Interviewer: What is the target, and where does the binder sit?

Designer: It is a C40 family peptidase from Nesterenkonia. The binder, a nanobody, is modelled against a patch of loops with adjoining helix and strand residues. All structures and binding outcomes here are computed, not measured.

Interviewer: The target sequence is: MVPASTTSESSSGGDGSVVGAAHDGLGTPYVWGGKDASGWDCSGFASWAYAQAGKDIPSNTYAMMDSMEQVSEPSPGDLVIQNGGAHVAIYVGNGQLIGANNPGVGTTMYSLDSPYWQTDMFLTA

The starting nanobody is: QVQLVESGGGVVQPGRSLRLSCAASGSISSLENMGWYRQAPGKQRELVASIDIEDGYTNYADSVKGRFTISRDNSKNTMYLQMNSLKPEDTAVYYCYAVPPAPLLLYEEEPGIYWGQGTQVTVSS

Modelled complex:
């Protein structure tokens, strides 16, 4: 007989935070122009995560850059704009980001220090 | 692969203008974003201006708004940075960059951004 094991471990909480929503989004496919949990692009993911926390932000990076407050150091939940505004991810602490990066990796966790992503600025709501 | 070649840098007096050019070649039929970074001695590289290839939207660093204009000649695969009312603080190496569309980034180790060689702009009296 197979030993008893928990076949699912659900966190008891979406905690209503942007960071919690970002973690919930891991593994979602990248879909260009997508804005919901069936598939999204980078800005659609960020906007979706903020909406889960009851916050309304623009759903494209250029509008985010134009309207949100820039900060010199990120706090968990802040946006990280990369590669000339072509990309946005969510800072989740400890030098880590979650973003909907491309079809090959989908929505994934990666380092702020990645050689593939030039960090331009941090934005706070 | 994308190859970028900058030109147009030089030494100018404060208040004068320069126009930088960035000629793109290689796999350039499918780019998402292009623009300019700059790096002054002892400082981190900073985004100066960006342009979305599909929609033509532009963004500028606060320090250059109203003075610099990014543009693109659709027929020549060439991007420009018109720099007016130059200040000593604009002294830097200026780098053209290009970002391929996210659907073409299949693996984490693939380049998310391509760089030119840099062109020096020096503003001094």
């Amino acid at each position: 007989m197979v030993p008893a094991s928990t076949t699912s471990e659900s966190s008891s909480g979406g905690d209503g935070s942007v960071v919690g929503a970002a973690h919930d989004g891991l593994g979602t496919p990248y879909v260009w122009g997508g804005k919901d949990a069936s598939g999204w692009d980078c800005s659609g993911f960020a906007s979706w995560a903020y909406a889960q926390a009851g916050k309304d932000i623009p759903s494209n990076t250029y509008a985010m850059m134009d309207s949100m407050e820039q900060v010199s150091e990120p706090s968990p939940g802040d946006l990280v704009i990369q590669n000339g505004g072509a990309h946005v991810a969510i800072y989740v602490g400890n030098g880590q980001l979650i973003g909907a990066n491309n079809p090959g990796v989908g929505t994934t966790m990666y380092s702020l220090d990645s050689p593939y992503w030039q960090t331009d600025m941090f934005l706070t709501a | 692969q994308v190859q970028l070649v900058e030109s147009g840098g030089g030494v100018v007096q404060p208040g004068r203008s320069l126009r930088l050019s960035c000629a793109a070649s290689g796999s350039i039929s499918s780019l998402e974003n292009m623009g300019w970074y700059r790096q002054a001695p002892g400082k981190q590289r900073e985004l100066v201006a960006s342009i979305d290839i599909e929609d033509g939207y532009t963004n500028y660093a606060d320090s250059v708004k109203g003075r610099f204009t990014i543009s693109r000649d659709n027929s020549k695969n060439t991007m420009y940075l018109q720099m007016n009312s130059l200040k000593p603080e604009d002294t830097a190496v200026y780098y053209c960059y290009a970002v391929p569309p996210a659907p073409l980034l299949l693996y984490e180790e693939e380049p998310g951004i391509y760089w030119g060689q840099g062109t020096q702009v020096t503003v001094s009296s």

Numbering is sequential along each chain, without an antibody scheme. How does N59D+L105V+E108Q fare?

Designer: Binder Asn59 in CDR2 rests on target Met65, while Leu105 and Glu108 in CDR3 meet target Asn102 and Val105. The modelled interface deteriorates sharply. No reliable pose emerges, so no single mutation can be blamed.

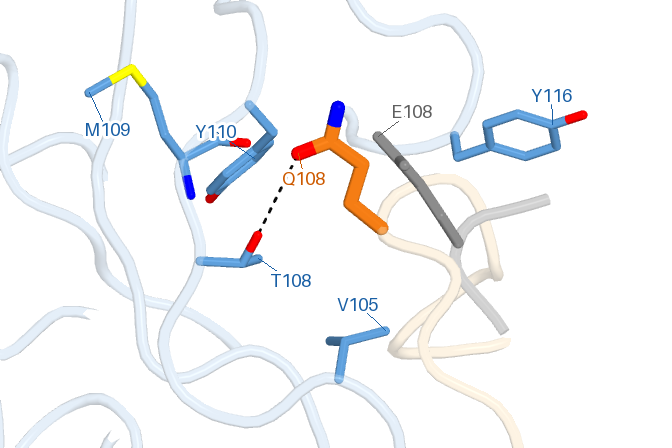
E108Q is shown near target Val105 and Tyr116, with the old side chain gray, the new one orange and target residues blue. The close-ups each come from a single predicted structure, whose polar contacts are dashed; the discussion ignores those that don't recur across predictions.

Interviewer: What about D52S?

Designer: Binder Asp52, in CDR2, lies against target Tyr62. Predicted binding is essentially unchanged, and the starting design remains the baseline. Serine keeps that contact, suggesting the negative charge is dispensable.

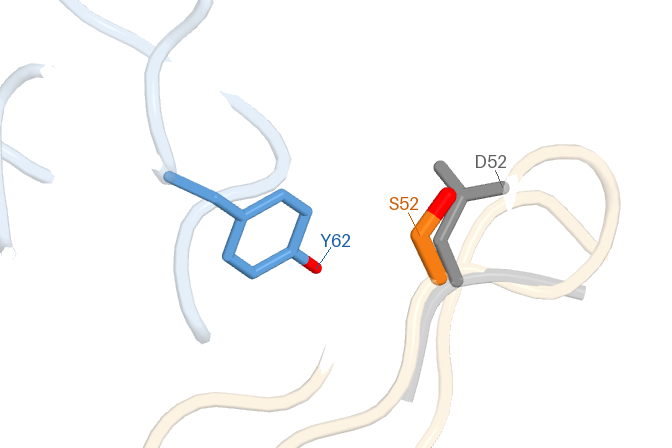
D52S is shown beside target Tyr62.

Interviewer: And removing a hydroxyl with Y97F?

Designer: Binder Tyr97, at the base of CDR3, presses on target Gly84 and hydrogen-bonds to its backbone. The mutation is expected to enhance affinity and enters the baseline. Phenylalanine loses the bond but keeps the packing, while binder Ser50 and the Asp52 backbone gain hydrogen bonds to target Tyr62. Perhaps the ring alone lets the nanobody settle more favorably.

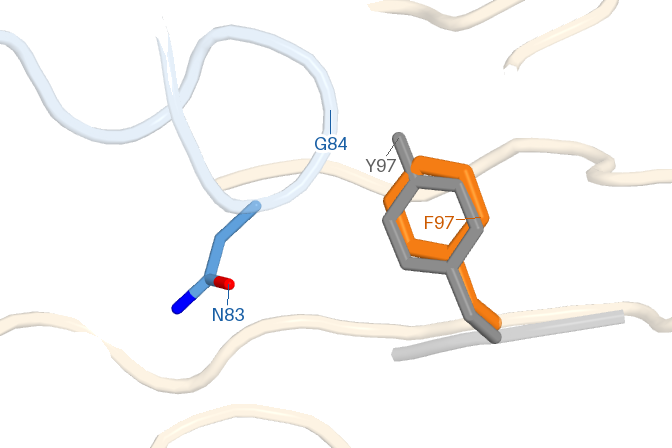
Y97F is shown with target Asn83 and Gly84.

Interviewer: What happens with N33R+S50N+D52Y?

Designer: All three binder residues hydrogen-bond to target Tyr62. Asn33, in CDR1, also bonds to the target backbone at Asn83 and Gly84 and touches Ala86, and binder Ser50 bonds to the same glycine. The variant underperforms badly in silico and has no dependable pose. Three larger side chains may crowd this polar network.

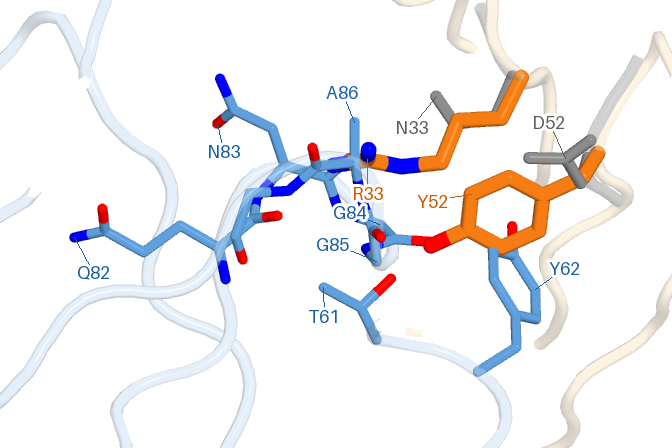
N33R and D52Y are overlaid on the earlier pose near target Tyr62, Asn83 and Gly84.

Interviewer: How about E110W?

Designer: Binder Glu110, in CDR3, only grazes target Tyr116. The mutation is strongly disfavored by the calculation, which cannot place the binder confidently. So light a contact does not explain the loss.

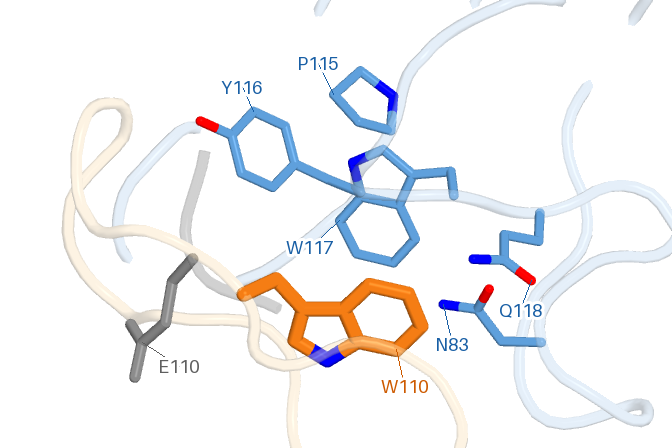
E110W is shown near target Tyr116, Trp117 and Gln118.

Interviewer: What does D52E+A102Y+P103L do?

Designer: Binder Asp52 contacts target Tyr62. In CDR3, Ala102 touches target Tyr30, and binder Pro103 touches target Tyr30 and Trp32. The calculation shows no real preference, so the baseline stays. Binder Glu52 still meets target Tyr62, and Leu103 meets target Trp32. The new Tyr102 hydrogen-bonds to target Asn83 and lies against Ala86, His87 and Trp117. These gains may merely offset the contacts lost.

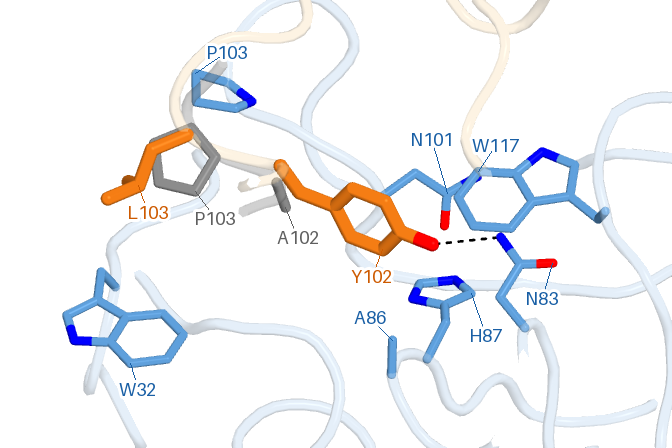
A102Y and P103L are shown with target Trp32, Asn83, His87 and Trp117.

Interviewer: And V99W+L105S, both in CDR3?

Designer: Binder Val99 sits against target Asn83 and Ala86, and Leu105 against target Asn102. The pair is predicted to diminish binding greatly. Tryptophan trades target Ala86 for Gln118, and serine just brushes target Val105. Binder Asn33 also loses target Ala86, and Ser50 and Asp52 lose their bonds to target Tyr62. The bulky indole plausibly displaces the core, though its effect is not isolated.

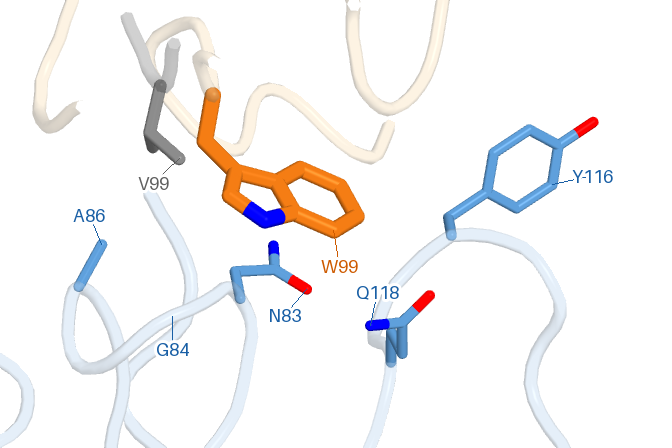
V99W is shown among target Asn83, Ala86 and Gln118.

Interviewer: Where does E32M+Y57F+P103Y land?

Designer: Binder Glu32, in CDR1, touches target Trp32 and Ala86. Tyr57, in CDR2, leans on target Tyr62, and binder Pro103 on target Tyr30 and Trp32. The variant performs about equally in silico and is not kept. Methionine retains target Trp32, phenylalanine retains target Tyr62, and the new tyrosine skims the target's own Pro103. The hydroxyl at binder position 57 seems unnecessary.

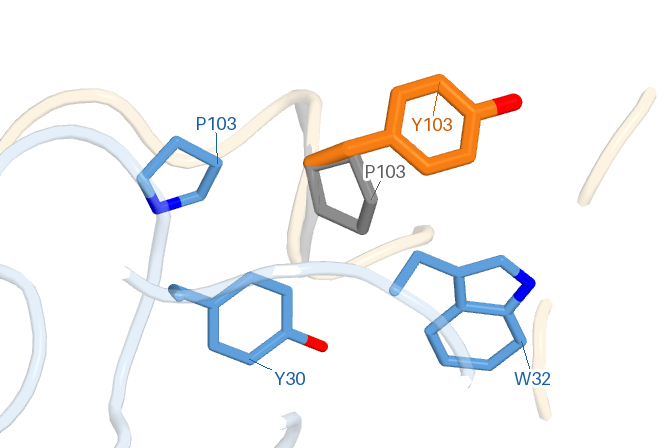
Binder P103Y is shown with target Tyr30, Trp32 and Pro103.

Interviewer: What of Y107T+E109N+P111K?

Designer: Within CDR3, Tyr107 lightly touches target Asn102, while Glu109 rests on target Tyr116 and Pro111 grazes it. The modelled interface holds level, leaving the baseline in place. Threonine and asparagine keep similar contacts, lysine finds no lasting partner, and binder Leu105 gains a backbone hydrogen bond to target Asn102. These side chains appear to have some latitude.

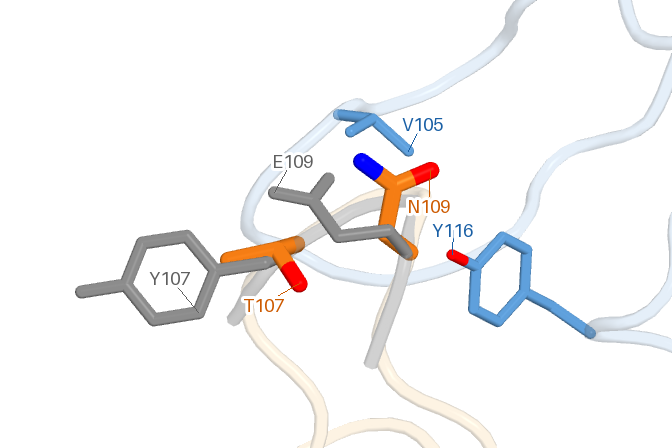
E109N and Y107T are shown near target Val105 and Tyr116.

Interviewer: How does Y57K+T58N+G112P compare?

Designer: Binder Tyr57 lies on target Tyr62, with neighboring Thr58 just reaching it. Gly112, in CDR3, brushes target Asn83 and Tyr116. This variant is expected to reduce affinity substantially. Proline settles against target Tyr116, but lysine and asparagine hardly reach target Tyr62, and binder Asp52 loses its backbone bond there. Lost aromatic packing or a stiffened CDR3 could be responsible.

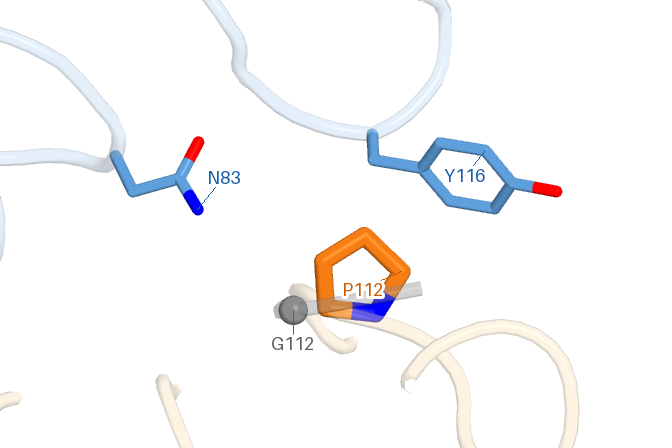
G112P is shown with target Asn83 and Tyr116.

Interviewer: And S50Y alone?

Designer: Binder Ser50, in CDR2, nestles against target Tyr62 and hydrogen-bonds to both it and the Gly84 backbone. The modelled interface deteriorates severely, with no trustworthy pose. A small hydroxyl side chain can bridge those partners, whereas a phenol ring probably cannot fit.

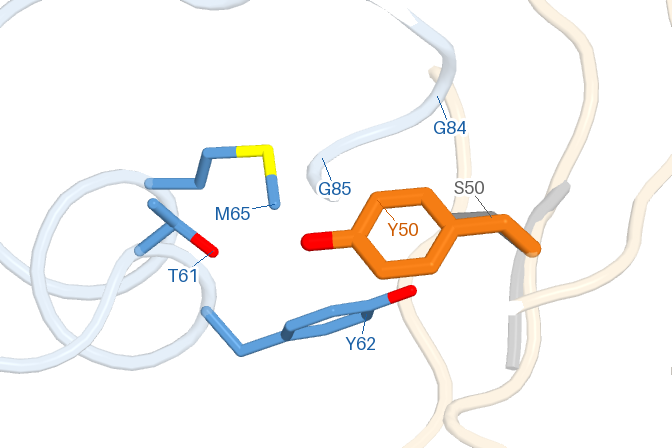
S50Y is overlaid on the earlier pose beside target Tyr62, Met65 and Gly84.

Interviewer: What comes of D52F+Y57R+I113R?

Designer: Binder Asp52 and Tyr57 contact target Tyr62, and Ile113, in CDR3, touches target Asn83. The calculation heavily disfavors the variant. Binder Arg57 keeps its partner, Arg113 bonds to the target Tyr116 backbone and meets Gln118, and binder Pro111 reaches target Trp117. However, the phenylalanine moves to target Gly85, binder Ser50 loses its bond to target Tyr62, and binder Asn33 leaves target Ala86. New peripheral contacts apparently cannot compensate for a disturbed core.

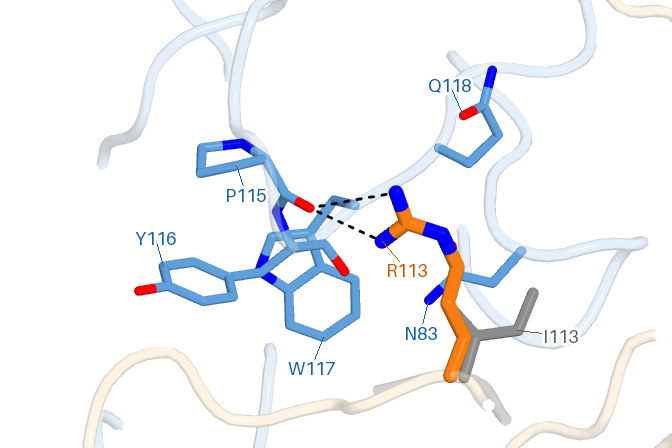
I113R is shown with target Asn83, Tyr116 and Gln118.

Interviewer: What about F97P?

Designer: Binder Phe97 covers target Gly84. Proline is predicted to diminish binding drastically, and no convincing pose results. Since both tyrosine and phenylalanine sit against this glycine, losing the flat ring probably matters, although proline may also distort the binder's backbone.

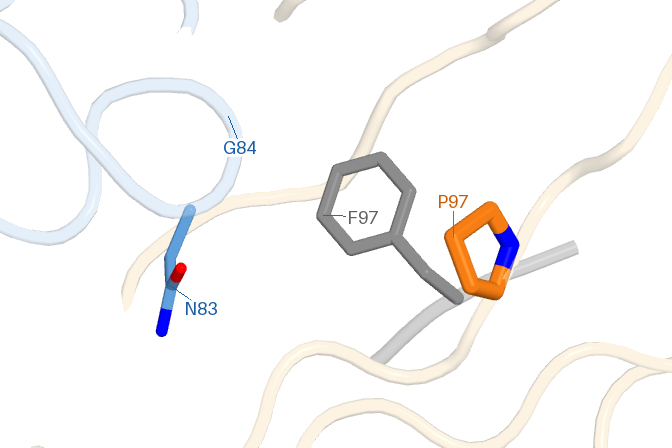
F97P is shown beside target Asn83 and Gly84.

Interviewer: How does N59F+L105N fare?

Designer: Binder Asn59 now touches target Tyr62 and Met65, and Leu105 touches target Asn102. The variant outperforms the baseline in silico and replaces it. Phenylalanine keeps both partners and adds target Met121, and the new asparagine makes a backbone hydrogen bond to target Asn102. Binder Leu106 gains packing against target Pro103 and a backbone-to-backbone bond with target Gly104, which binder Tyr107 also meets. Binder Asp52 loses its bond to target Tyr62, and Glu109 leaves target Tyr116. An aromatic ring likely suits the two methionines, but either mutation could drive the gain.

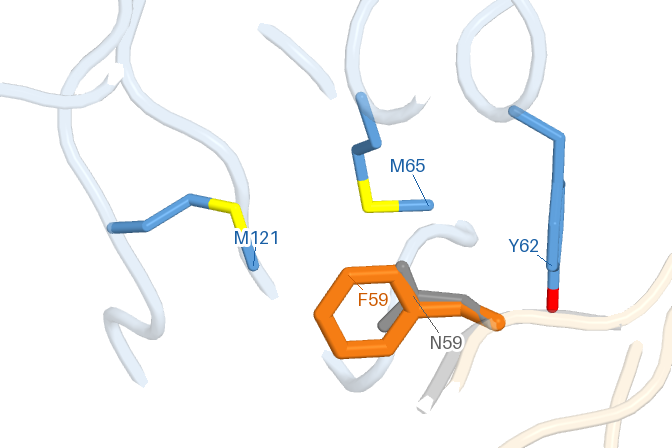
N59F is shown with target Tyr62, Met65 and Met121.

Interviewer: And P103Y+Y107S+E108G?

Designer: Binder Pro103 rests on target Trp32 and Tyr107 on target Gly104, while Glu108 skims target Asn101, Asn102, Tyr116 and Trp117. The modelled interface improves, and these mutations are kept. The new tyrosine retains target Trp32, while serine and glycine make only glancing contacts. Binder Asn105 now lies against target Asn102 instead of bonding to it, and takes over from binder Leu106 the backbone bond with target Gly104. Binder Glu110 settles on target Tyr116, and Gly112 loses a backbone bond to target Asn83. P103Y also appears in a neutral variant, so the smaller residues may be helping the loop reseat, though nothing isolates them.

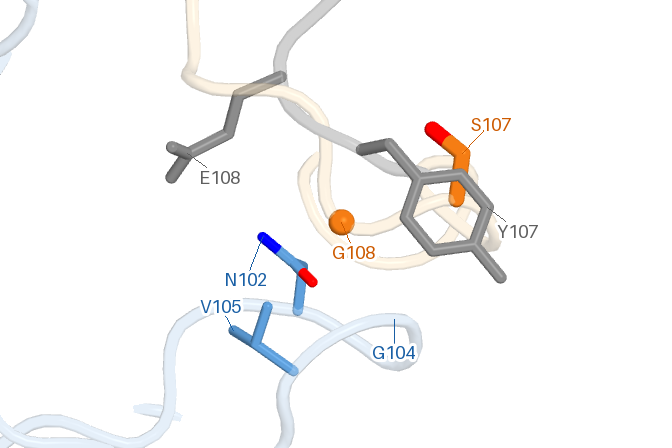
E108G and Y107S are shown near target Asn102, Gly104 and Val105, with the old binder overlaid on the new pose.

Interviewer: Which design is best overall?

Designer: The one carrying N59F+Y97F+P103Y+L105N+Y107S+E108G. It far outperforms the start in silico, with a confidently predicted interface. Its sequence is: QVQLVESGGGVVQPGRSLRLSCAASGSISSLENMGWYRQAPGKQRELVASIDIEDGYTFYADSVKGRFTISRDNSKNTMYLQMNSLKPEDTAVYYCFAVPPAYLNLSGEEPGIYWGQGTQVTVSS

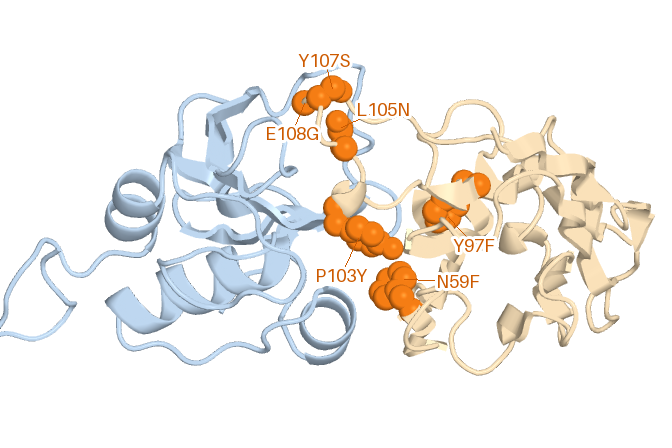
The final complex has the target pale blue, the binder pale orange and side chains that differ from the start as orange spheres.

Interviewer: What does this target want from a binder?

Designer: The predictions favor a close-fitting core around target Tyr62 and Gly84. On the binder, that means small hydrogen-bonding residues at 33 and 50, phenylalanine at 97, and probably a compact residue at 99 and an aromatic one at 57. Framework Tyr37 and Leu47, never varied, contact target Gly84 and Asp120.

Around that core, the favored combinations put binder Phe59 against the target's methionines, and Asn105, with small residues at 107 and 108, along the target loop around Gly104. Binder position 52 tolerates serine or glutamate.

The predictions argue against tyrosine at binder position 50, proline at 97 and tryptophan at 110. With less certainty, since these appear only in combinations, they also disfavor aromatics at 52 or 99 and positive charge at 57.